Designing a minibinder against a DinB-like protein

The surface this binder covers combines helices, loops and a short stretch of strand on a DinB-like domain-containing protein from Bacillales. Aromatic and aliphatic side chains lie there among polar and charged ones. All structures and outcomes here are computed, and none was measured in an experiment.

The target sequence is MKTTIFEELINIRAQTLGKLEGLTEELADRIPAGFRNNIRWHLGHIYFVTDYLALSQLNIPLHLPEGFTDRFVSGKSPLDTYPASLPNPTLPELKTLLTEQLDRIRKQYPMDRLNENVAAINTSTGLALVTPEQSLRYNLYHEGLHFGILSTYKRLLSQE

The starting minibinder, 64 residues long, is QDDLENAVIVKANGKTAVLLNMSKSDEKIDYTVLLQTKKGEAIAVNLKDMTRAEAEAETRRLVQ

Modelled complex:
């Protein structure tokens, strides 16, 4: 097989970026009935978790703009109260970050460490990710999950 | 929809520490804390073999 894990990640990211077409800031902030977050949150969460899964176990610094860990980690939402001074990224900022992220990670990624035993990342599914390769593969699932949710949000909100 | 716990975020002395990883029990597991000491970068601090309460206490210590 000649397709690399980074080629797979980049292909999935292209699907996510495609969903930004026609989005407005107002639509990205709407919380669909019955839900607790919005499109902006899912985009920030995809970015945050991708850096975290790819780099944290290798002790390579993450590129997380101010406010990302406050707003986009699991358990936080747009319904929480945040200081007015805490940045909240615009859609153009998110587009830039998401467009550039995987090439930045790939360029510095130590492929020879893919199967290194590392400190575990414990997932909500019950898996413990103990190699960088497992964490990159889990990110395919994770982005796919949130892409599915934000795609559904976009469809629901367009019908309102 | 999700049954995840809220992240623990601690801010002091110009630092932000965020306790990650979820646990539904009092068992000792590994945790990750993201420590942001400079805008635009964060580093991971691995906490090995801790309860949630121990990991929360260490998270608060890391911003001192």
């Amino acid at each position: 097989m000649k397709t690399t894990i980074f080629e797979e990640l980049i292909n999935i990211r292209a699907q996510t970026l495609g969903k930004l077409e026609g989005l407005t800031e107002e639509l990205a902030d709407r919380i669909p009935a019955g839900f607790r977050n919005n499109i902006r949150w899912h985009l920030g969460h995809i970015y945050f978790v991708t850096d975290y899964l790819a780099l944290s176990q290798l002790n390579i610094p993450l590129h997380l703009p101010e406010g990302f860990t406050d707003r986009f980690v699991s358990g936080k939402s747009p319904l929480d109260t945040y200081p007015a001074s805490l940045p909240n990224p615009t859609l153009p900022e998110l587009k830039t970050l998401l467009t550039e992220q995987l090439d930045r990670i790939r360029k510095q990624y130590p492929m020879d460490r893919l199967n290194e035993n590392v400190a575990a990342i414990n997932t909500s599914t019950g898996l413990a990710l103990v190699t960088p390769e497992q964490s990159l593969r889990y990110n395919l699932y994770h982005e796919g999950l949130h892409f599915g949710i934000l795609s559904t949000y976009k469809r629901l909100l367009s019908q309102e | 929809q999700d049954d995840l716990e809220n992240a623990v975020i601690v801010k002091a002395n110009g630092k932000t520490a965020v306790l990650l990883n979820m646990s539904k029990s009092d068992e000792k597991i590994d945790y990750t804390v993201l420590l942001q000491t400079k805008k635009g970068e964060a580093i991971a601090v691995n906490l090995k073999d801790m309860t949630r309460a121990e990991a929360e206490a260490e998270t608060r210590r890391l911003v001192q």

Each design is compared with the reference, the best design up to that point. Substitutions are always in the binder, and they carry forward only when a design becomes the reference.

What happens when the loop substitutions L4F and A7V join L34E in the third strand? The design is computed to be strongly unfavorable. Originally the binder's Leu4 grazes the target's Ser74, Ala7 rests on its Val73, and Leu34 lies against its Phe48 and Leu62. Afterward no reliable pose emerges. Burying a charge on that hydrophobic patch is a plausible cause, but the substitutions cannot be judged separately.

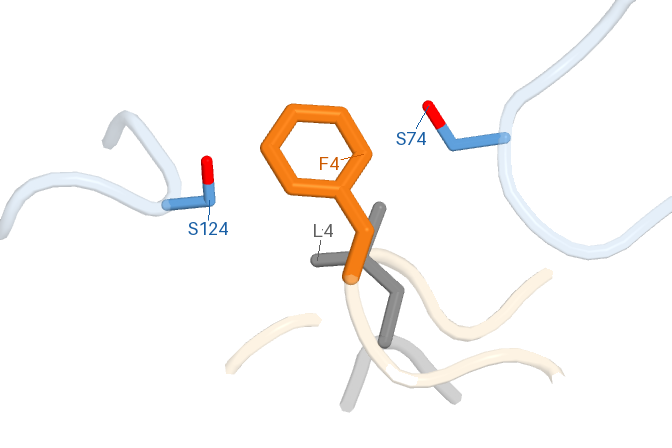
L4F near the target's Ser74 and Ser124, with the variant laid onto the earlier pose (old side chain gray, new orange, target residues blue). These views use one predicted model apiece and draw its polar contacts as dashes; the text counts only contacts that most of the models share.

How does Q36E fare in the third strand? It is computed to be unfavorable. The binder's Gln36 hydrogen-bonds to the backbone of the target's Leu64, while glutamate holds no lasting contact, probably because it cannot donate a hydrogen bond as an amide can. The binder's Asp30 also loses its backbone bond to the target's Asn122.

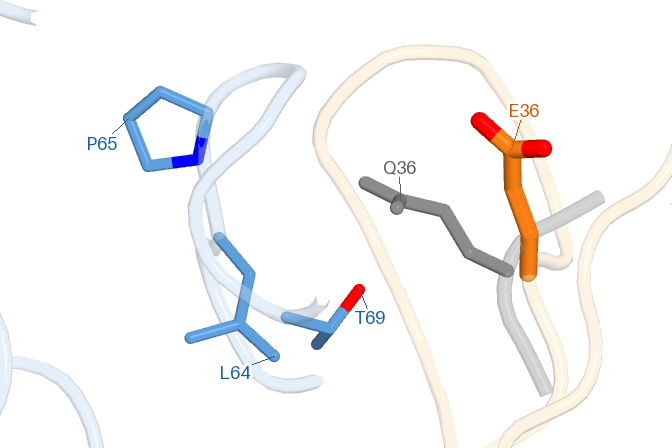
Q36E with the target's Leu64, Pro65 and Thr69.

What does N6R do in the N-terminal loop? This substitution is computed to be favorable, and the design becomes the reference. Asparagine only brushes the target's Gly75, whereas the longer arginine settles against it.

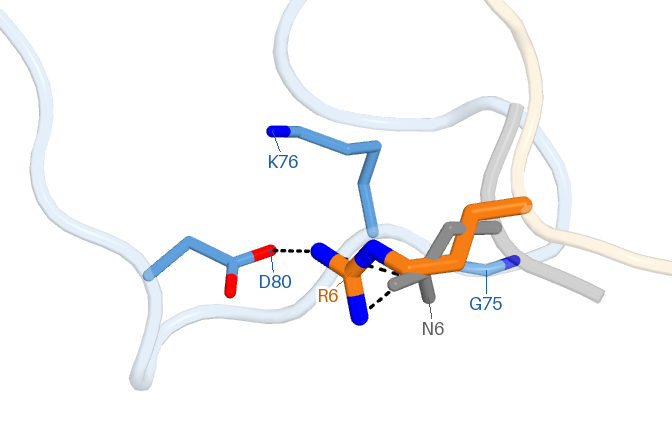
N6R with the target's Gly75, Lys76 and Asp80.

And R6K at the same position? The computed effect is neutral, so arginine stays. In place of the Gly75 contact, lysine forms a salt bridge with the target's Asp80 but approaches its positively charged Lys76. Attraction and repulsion may cancel.

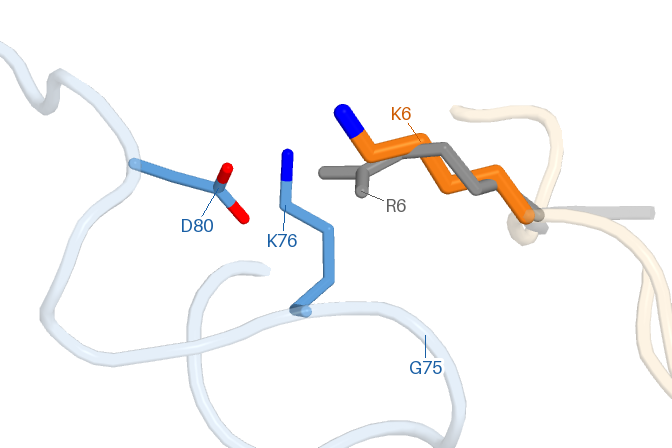
R6K with the target's Gly75, Lys76 and Asp80.

What about an uncharged side chain, with R6L? This too is computed to be neutral. Leucine merely skims the target's Ser74, so neither positive charge nor packing on Gly75 seems necessary. The contacts leave the earlier gain over asparagine unexplained.

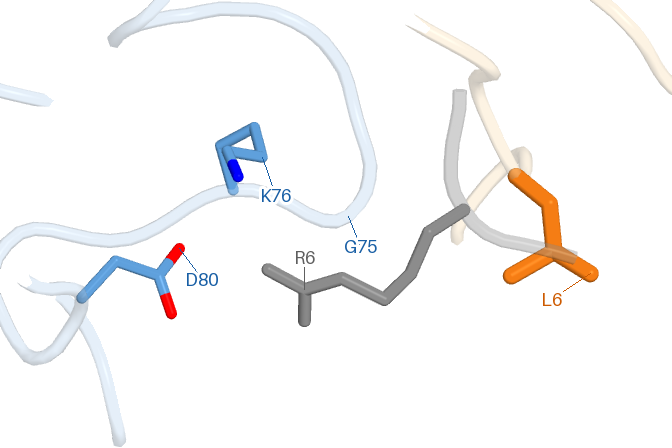
R6L with the target's Gly75, Lys76 and Asp80.

How does the fourth strand respond to E41Y? The outcome is computed to be about even, and glutamate remains. Packing moves from the target's Pro61 to its His63. Elsewhere, the binder's Asp2 gains hydrogen bonds to the target's His45 and Ser74, while the binder's Asn21 loses its bond to the target's Tyr52.

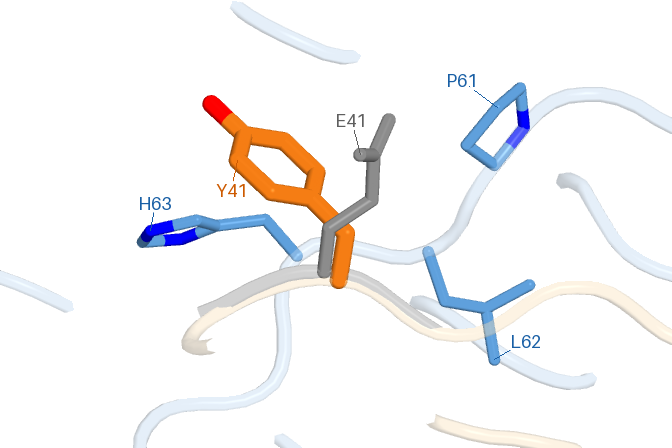
E41Y with the target's Pro61, Leu62 and His63.

What follows from K11Q in the first strand? The change is computed to be unfavorable. The binder's Lys11 forms a salt bridge with the target's Asp70, and neutral glutamine finds no steady partner. The binder's Val18 also leaves the target's Thr69. New packing between the binder's Ile29 and the target's Asn122 evidently does not compensate.

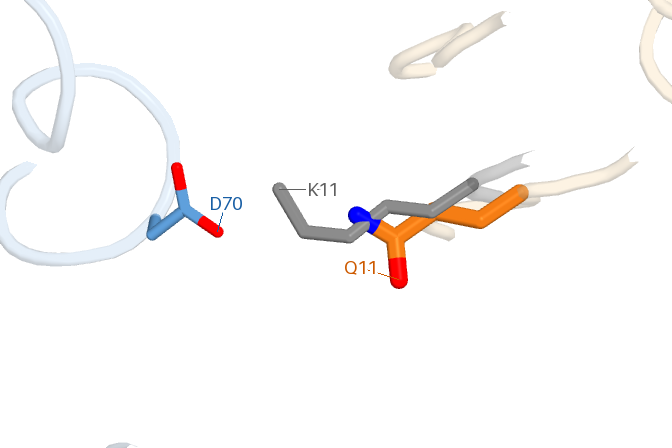
K11Q with the target's Asp70.

What if E41A, A42H and N46F arrive together in the fourth strand? The combination is computed to be unfavorable. Ala41 loosens the contact with the target's Pro61. His42 keeps the backbone bond to the target's Leu62 and adds packing on its Leu64, while Phe46 extends a contact with the target's Ala119 to Ser56 and Gln57. However, the pose shifts. The binder's Thr32 gains a hydrogen bond, but its Asn21, Asp30 and Gln36 lose bonds, which may outweigh the added packing.

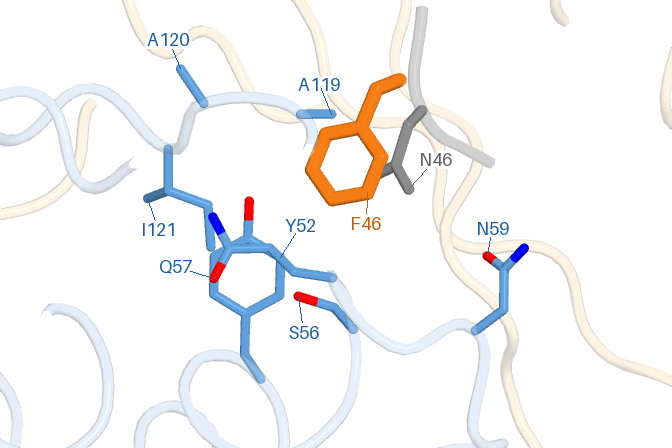
N46F with the target's Ser56, Gln57, Ala119 and nearby residues.

How does a branched side chain do, with E41I? It is computed to be neutral and is not kept. Isoleucine only grazes the target's Pro61, Leu62 and Leu64, suggesting that glutamate's firmer contact with Pro61 is dispensable.

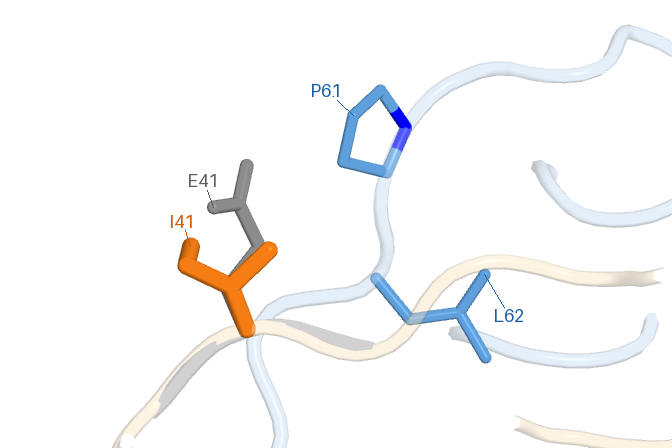
E41I with the target's Pro61 and Leu62.

What comes of shortening a third-strand side chain through L34V? Little changes in the computed outcome, and leucine stays. Valine keeps the contact with the target's Leu62 and exchanges its Phe48 for Tyr52. Either aliphatic residue appears to suit this hydrophobic patch.

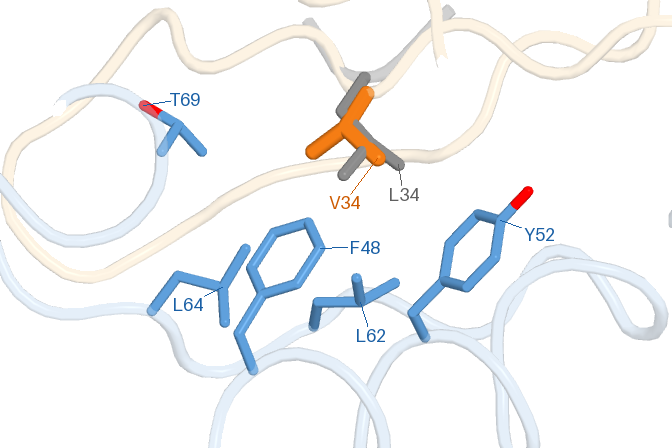
L34V with the target's Phe48, Tyr52 and Leu62.

How do I29L, L34W and A44Q fare across the third and fourth strands? Together they are computed to be strongly unfavorable. In the reference, Ile29 brushes the target's Asn122, Leu34 sits on its hydrophobic patch, and Ala44 lies against its Ser56 with a backbone bond to its Asn59. The new design has no dependable pose. Crowding by tryptophan or glutamine is possible, though neither is isolated.

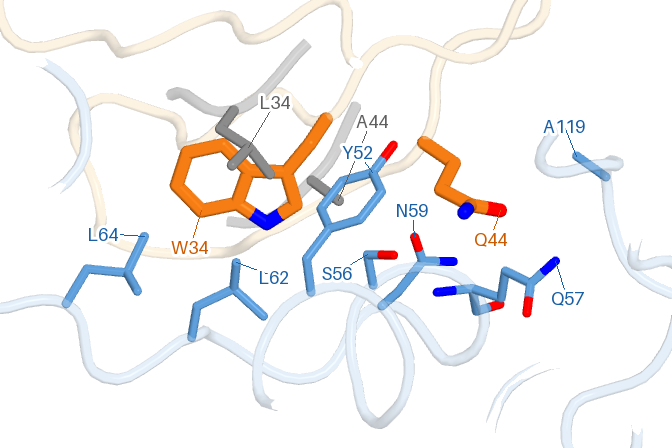
L34W and A44Q with the target's Tyr52, Ser56, Asn59, Leu62 and nearby residues.

What does A44F do alone? It is computed to be strongly unfavorable, again without a trustworthy pose. Alanine sits close to the target's Ser56 while its backbone bonds to Asn59, probably leaving no room for an aromatic ring.

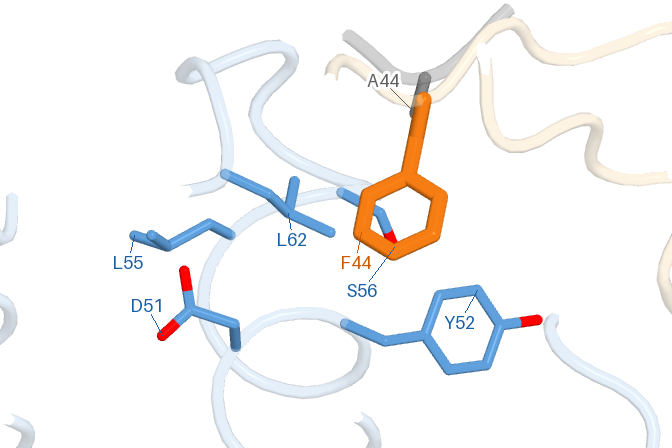
A44F, with the variant laid onto the earlier pose, among the target's Tyr52, Leu55, Ser56 and Leu62.

Back in the N-terminal loop, what is the effect of A7M? This design is computed to be markedly unfavorable. Methionine still touches the target's Val73, but the binder's Asn21 loses its bond to the target's Tyr52, and its Glu41 comes away from the target's Pro61. The longer side chain may disturb how the whole binder sits.

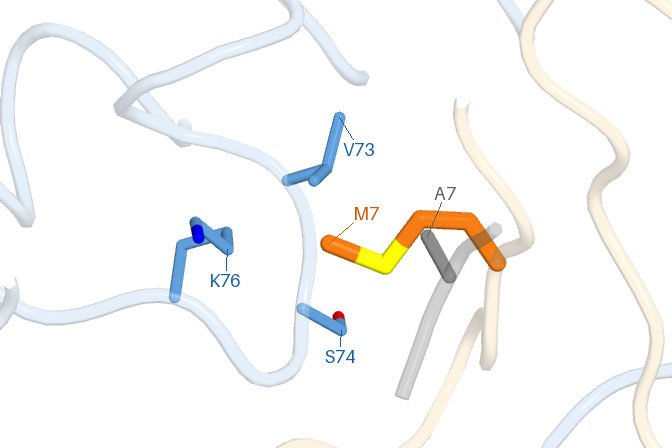
A7M with the target's Val73, Ser74 and Lys76.

What happens with G40M, in the loop before the fourth strand? It is computed to be strongly favorable and gives the new reference. Glycine offers only a backbone hydrogen bond to the target's Leu64. Methionine keeps that bond and lays its flexible, nonpolar side chain against the target's His63 and Pro65, plausibly securing this edge of the interface. The binder's Lys39 also gains a backbone bond to the target's Glu66, and its Asp30 now meets the target's Ala119.

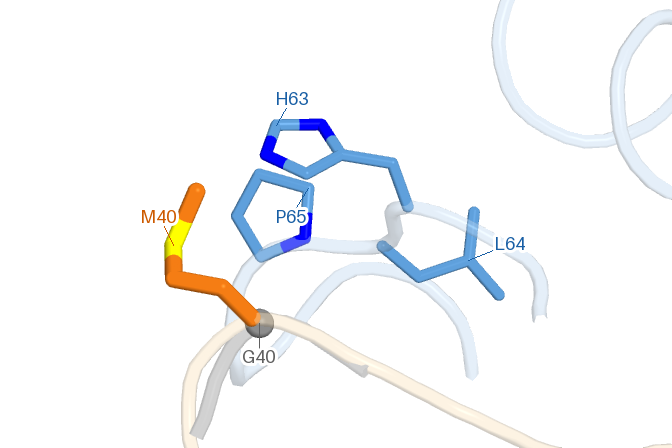
G40M with the target's His63, Leu64 and Pro65.

How does the first strand take I9K? The result is computed to be unfavorable. Isoleucine lightly touches the target's Thr69, Asp70 and Lys76. Lysine forms a salt bridge with Asp70, but the binder's Lys11 loses its own, so the pairing only changes hands. Packing rearranges too, with the binder's Leu20 leaving the target's Phe48.

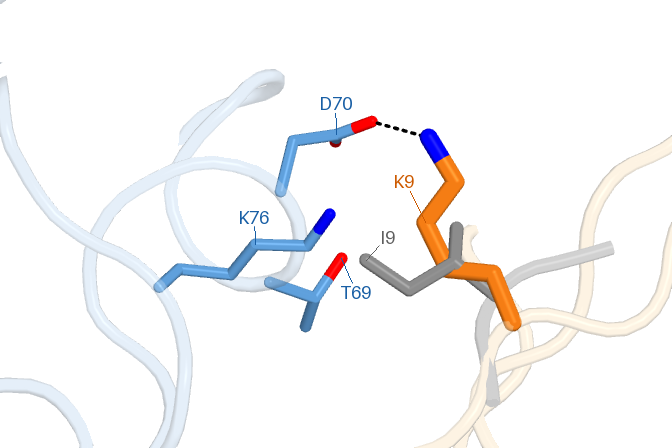
I9K with the target's Thr69, Asp70 and Lys76.

What does reversing a loop charge with E5K bring? The computed effect is neutral, and glutamate is retained. It has no stable target contact in the reference, and lysine just grazes the target's Ser74, so charge seems to matter little here.

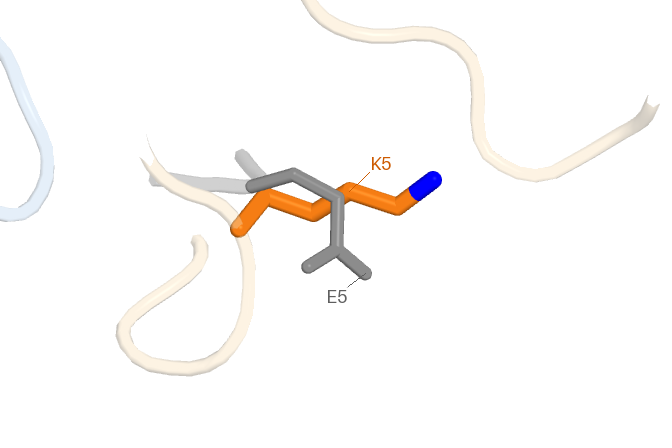
E5K, with no target residue close enough to be drawn.

What about I29Q and D30F in the third strand, combined with M40Y? The set is computed to be strongly unfavorable. Gln29 gains a hydrogen bond to the target's Asn122, and Tyr40 reproduces methionine's contacts. Phe30 keeps aspartate's packing but cannot make its side-chain bond to the backbone of the target's Ala120. The binder's Leu4 and Lys48 also lose packing. These losses may contribute, but no single substitution can be blamed.

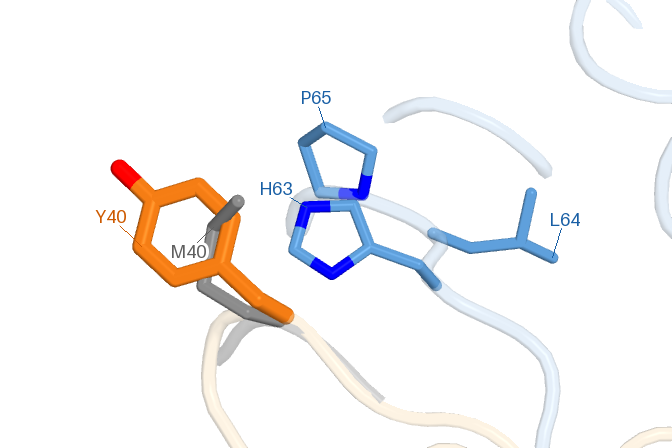
M40Y with the target's His63, Leu64 and Pro65.

How does E41D, which removes one methylene group, turn out? It is computed to be strongly unfavorable. Aspartate only brushes the target's Pro61 and Leu62, but isoleucine's similarly light contact carried no penalty, so the contacts do not explain this. Aspartate's poor fit to strands might.

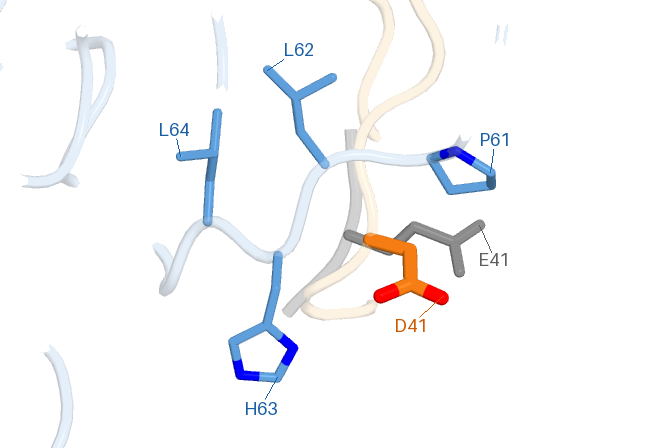
E41D with the target's Pro61, Leu62, His63 and Leu64.

What results from the loop substitutions D3L and M22V together with E41V? The design is computed to be favorable and becomes the reference. Asp3 barely reaches the target's Ser124. Leu3 makes backbone hydrogen bonds to Ser124 and Tyr138 and nestles among the target's Tyr138, Tyr141, His142 and Leu145, a setting suited to a nonpolar side chain. The binder's Asp2 gains bonds to the target's His45, Ser74 and Ser124. Position 22 has no steady contact before or after, and Val41 touches only lightly. Leu3 is thus the likeliest contributor, though it is never tested alone.

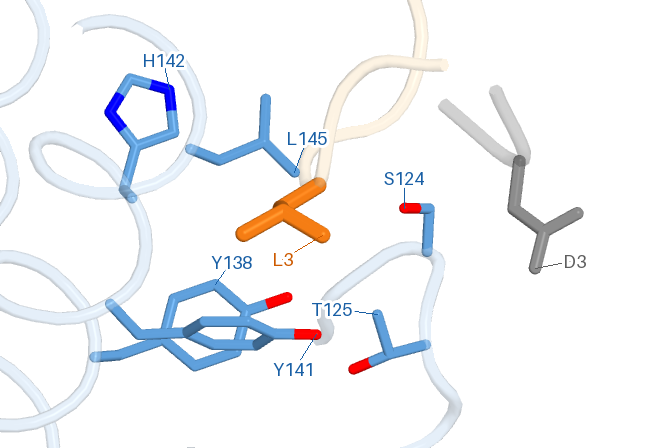
D3L, with the old binder laid onto the new pose, among the target's Ser124, Tyr138, Tyr141, His142 and Leu145.

The best design overall carries D3L, N6R, M22V, G40M and E41V. It is computed to be much more favorable than the start, and its interface is predicted with confidence.

Its sequence is QDLLERAVIVKANGKTAVLLNVSKSDEKIDYTVLLQTKKMVAIAVNLKDMTRAEAEAETRRLVQ

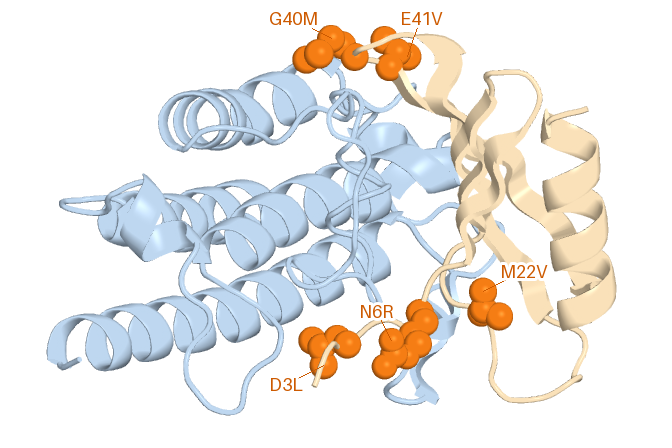
The final complex, with the target pale blue, the binder pale orange and side chains that differ from the start as orange spheres.

For this target, the predictions favor nonpolar side chains at several binder positions: methionine at 40 against the target's His63 and Pro65, leucine or valine at 34 against its Leu62, and probably leucine at 3 beside its Tyr138 and Tyr141. They favor lysine at 11 for the target's Asp70, glutamine at 36 for its Leu64 backbone, and small alanines at 7 and 44. Backbone bonds from positions 39, 40 and 42 hold the target's loop from Leu62 to Glu66 in the model. Position 6 does equally well with arginine, lysine or leucine, and position 5 accepts either charge. The predictions argue against bulk at 7 or 44, a competing lysine at 9, glutamate at 36, and aspartate at the otherwise tolerant position 41.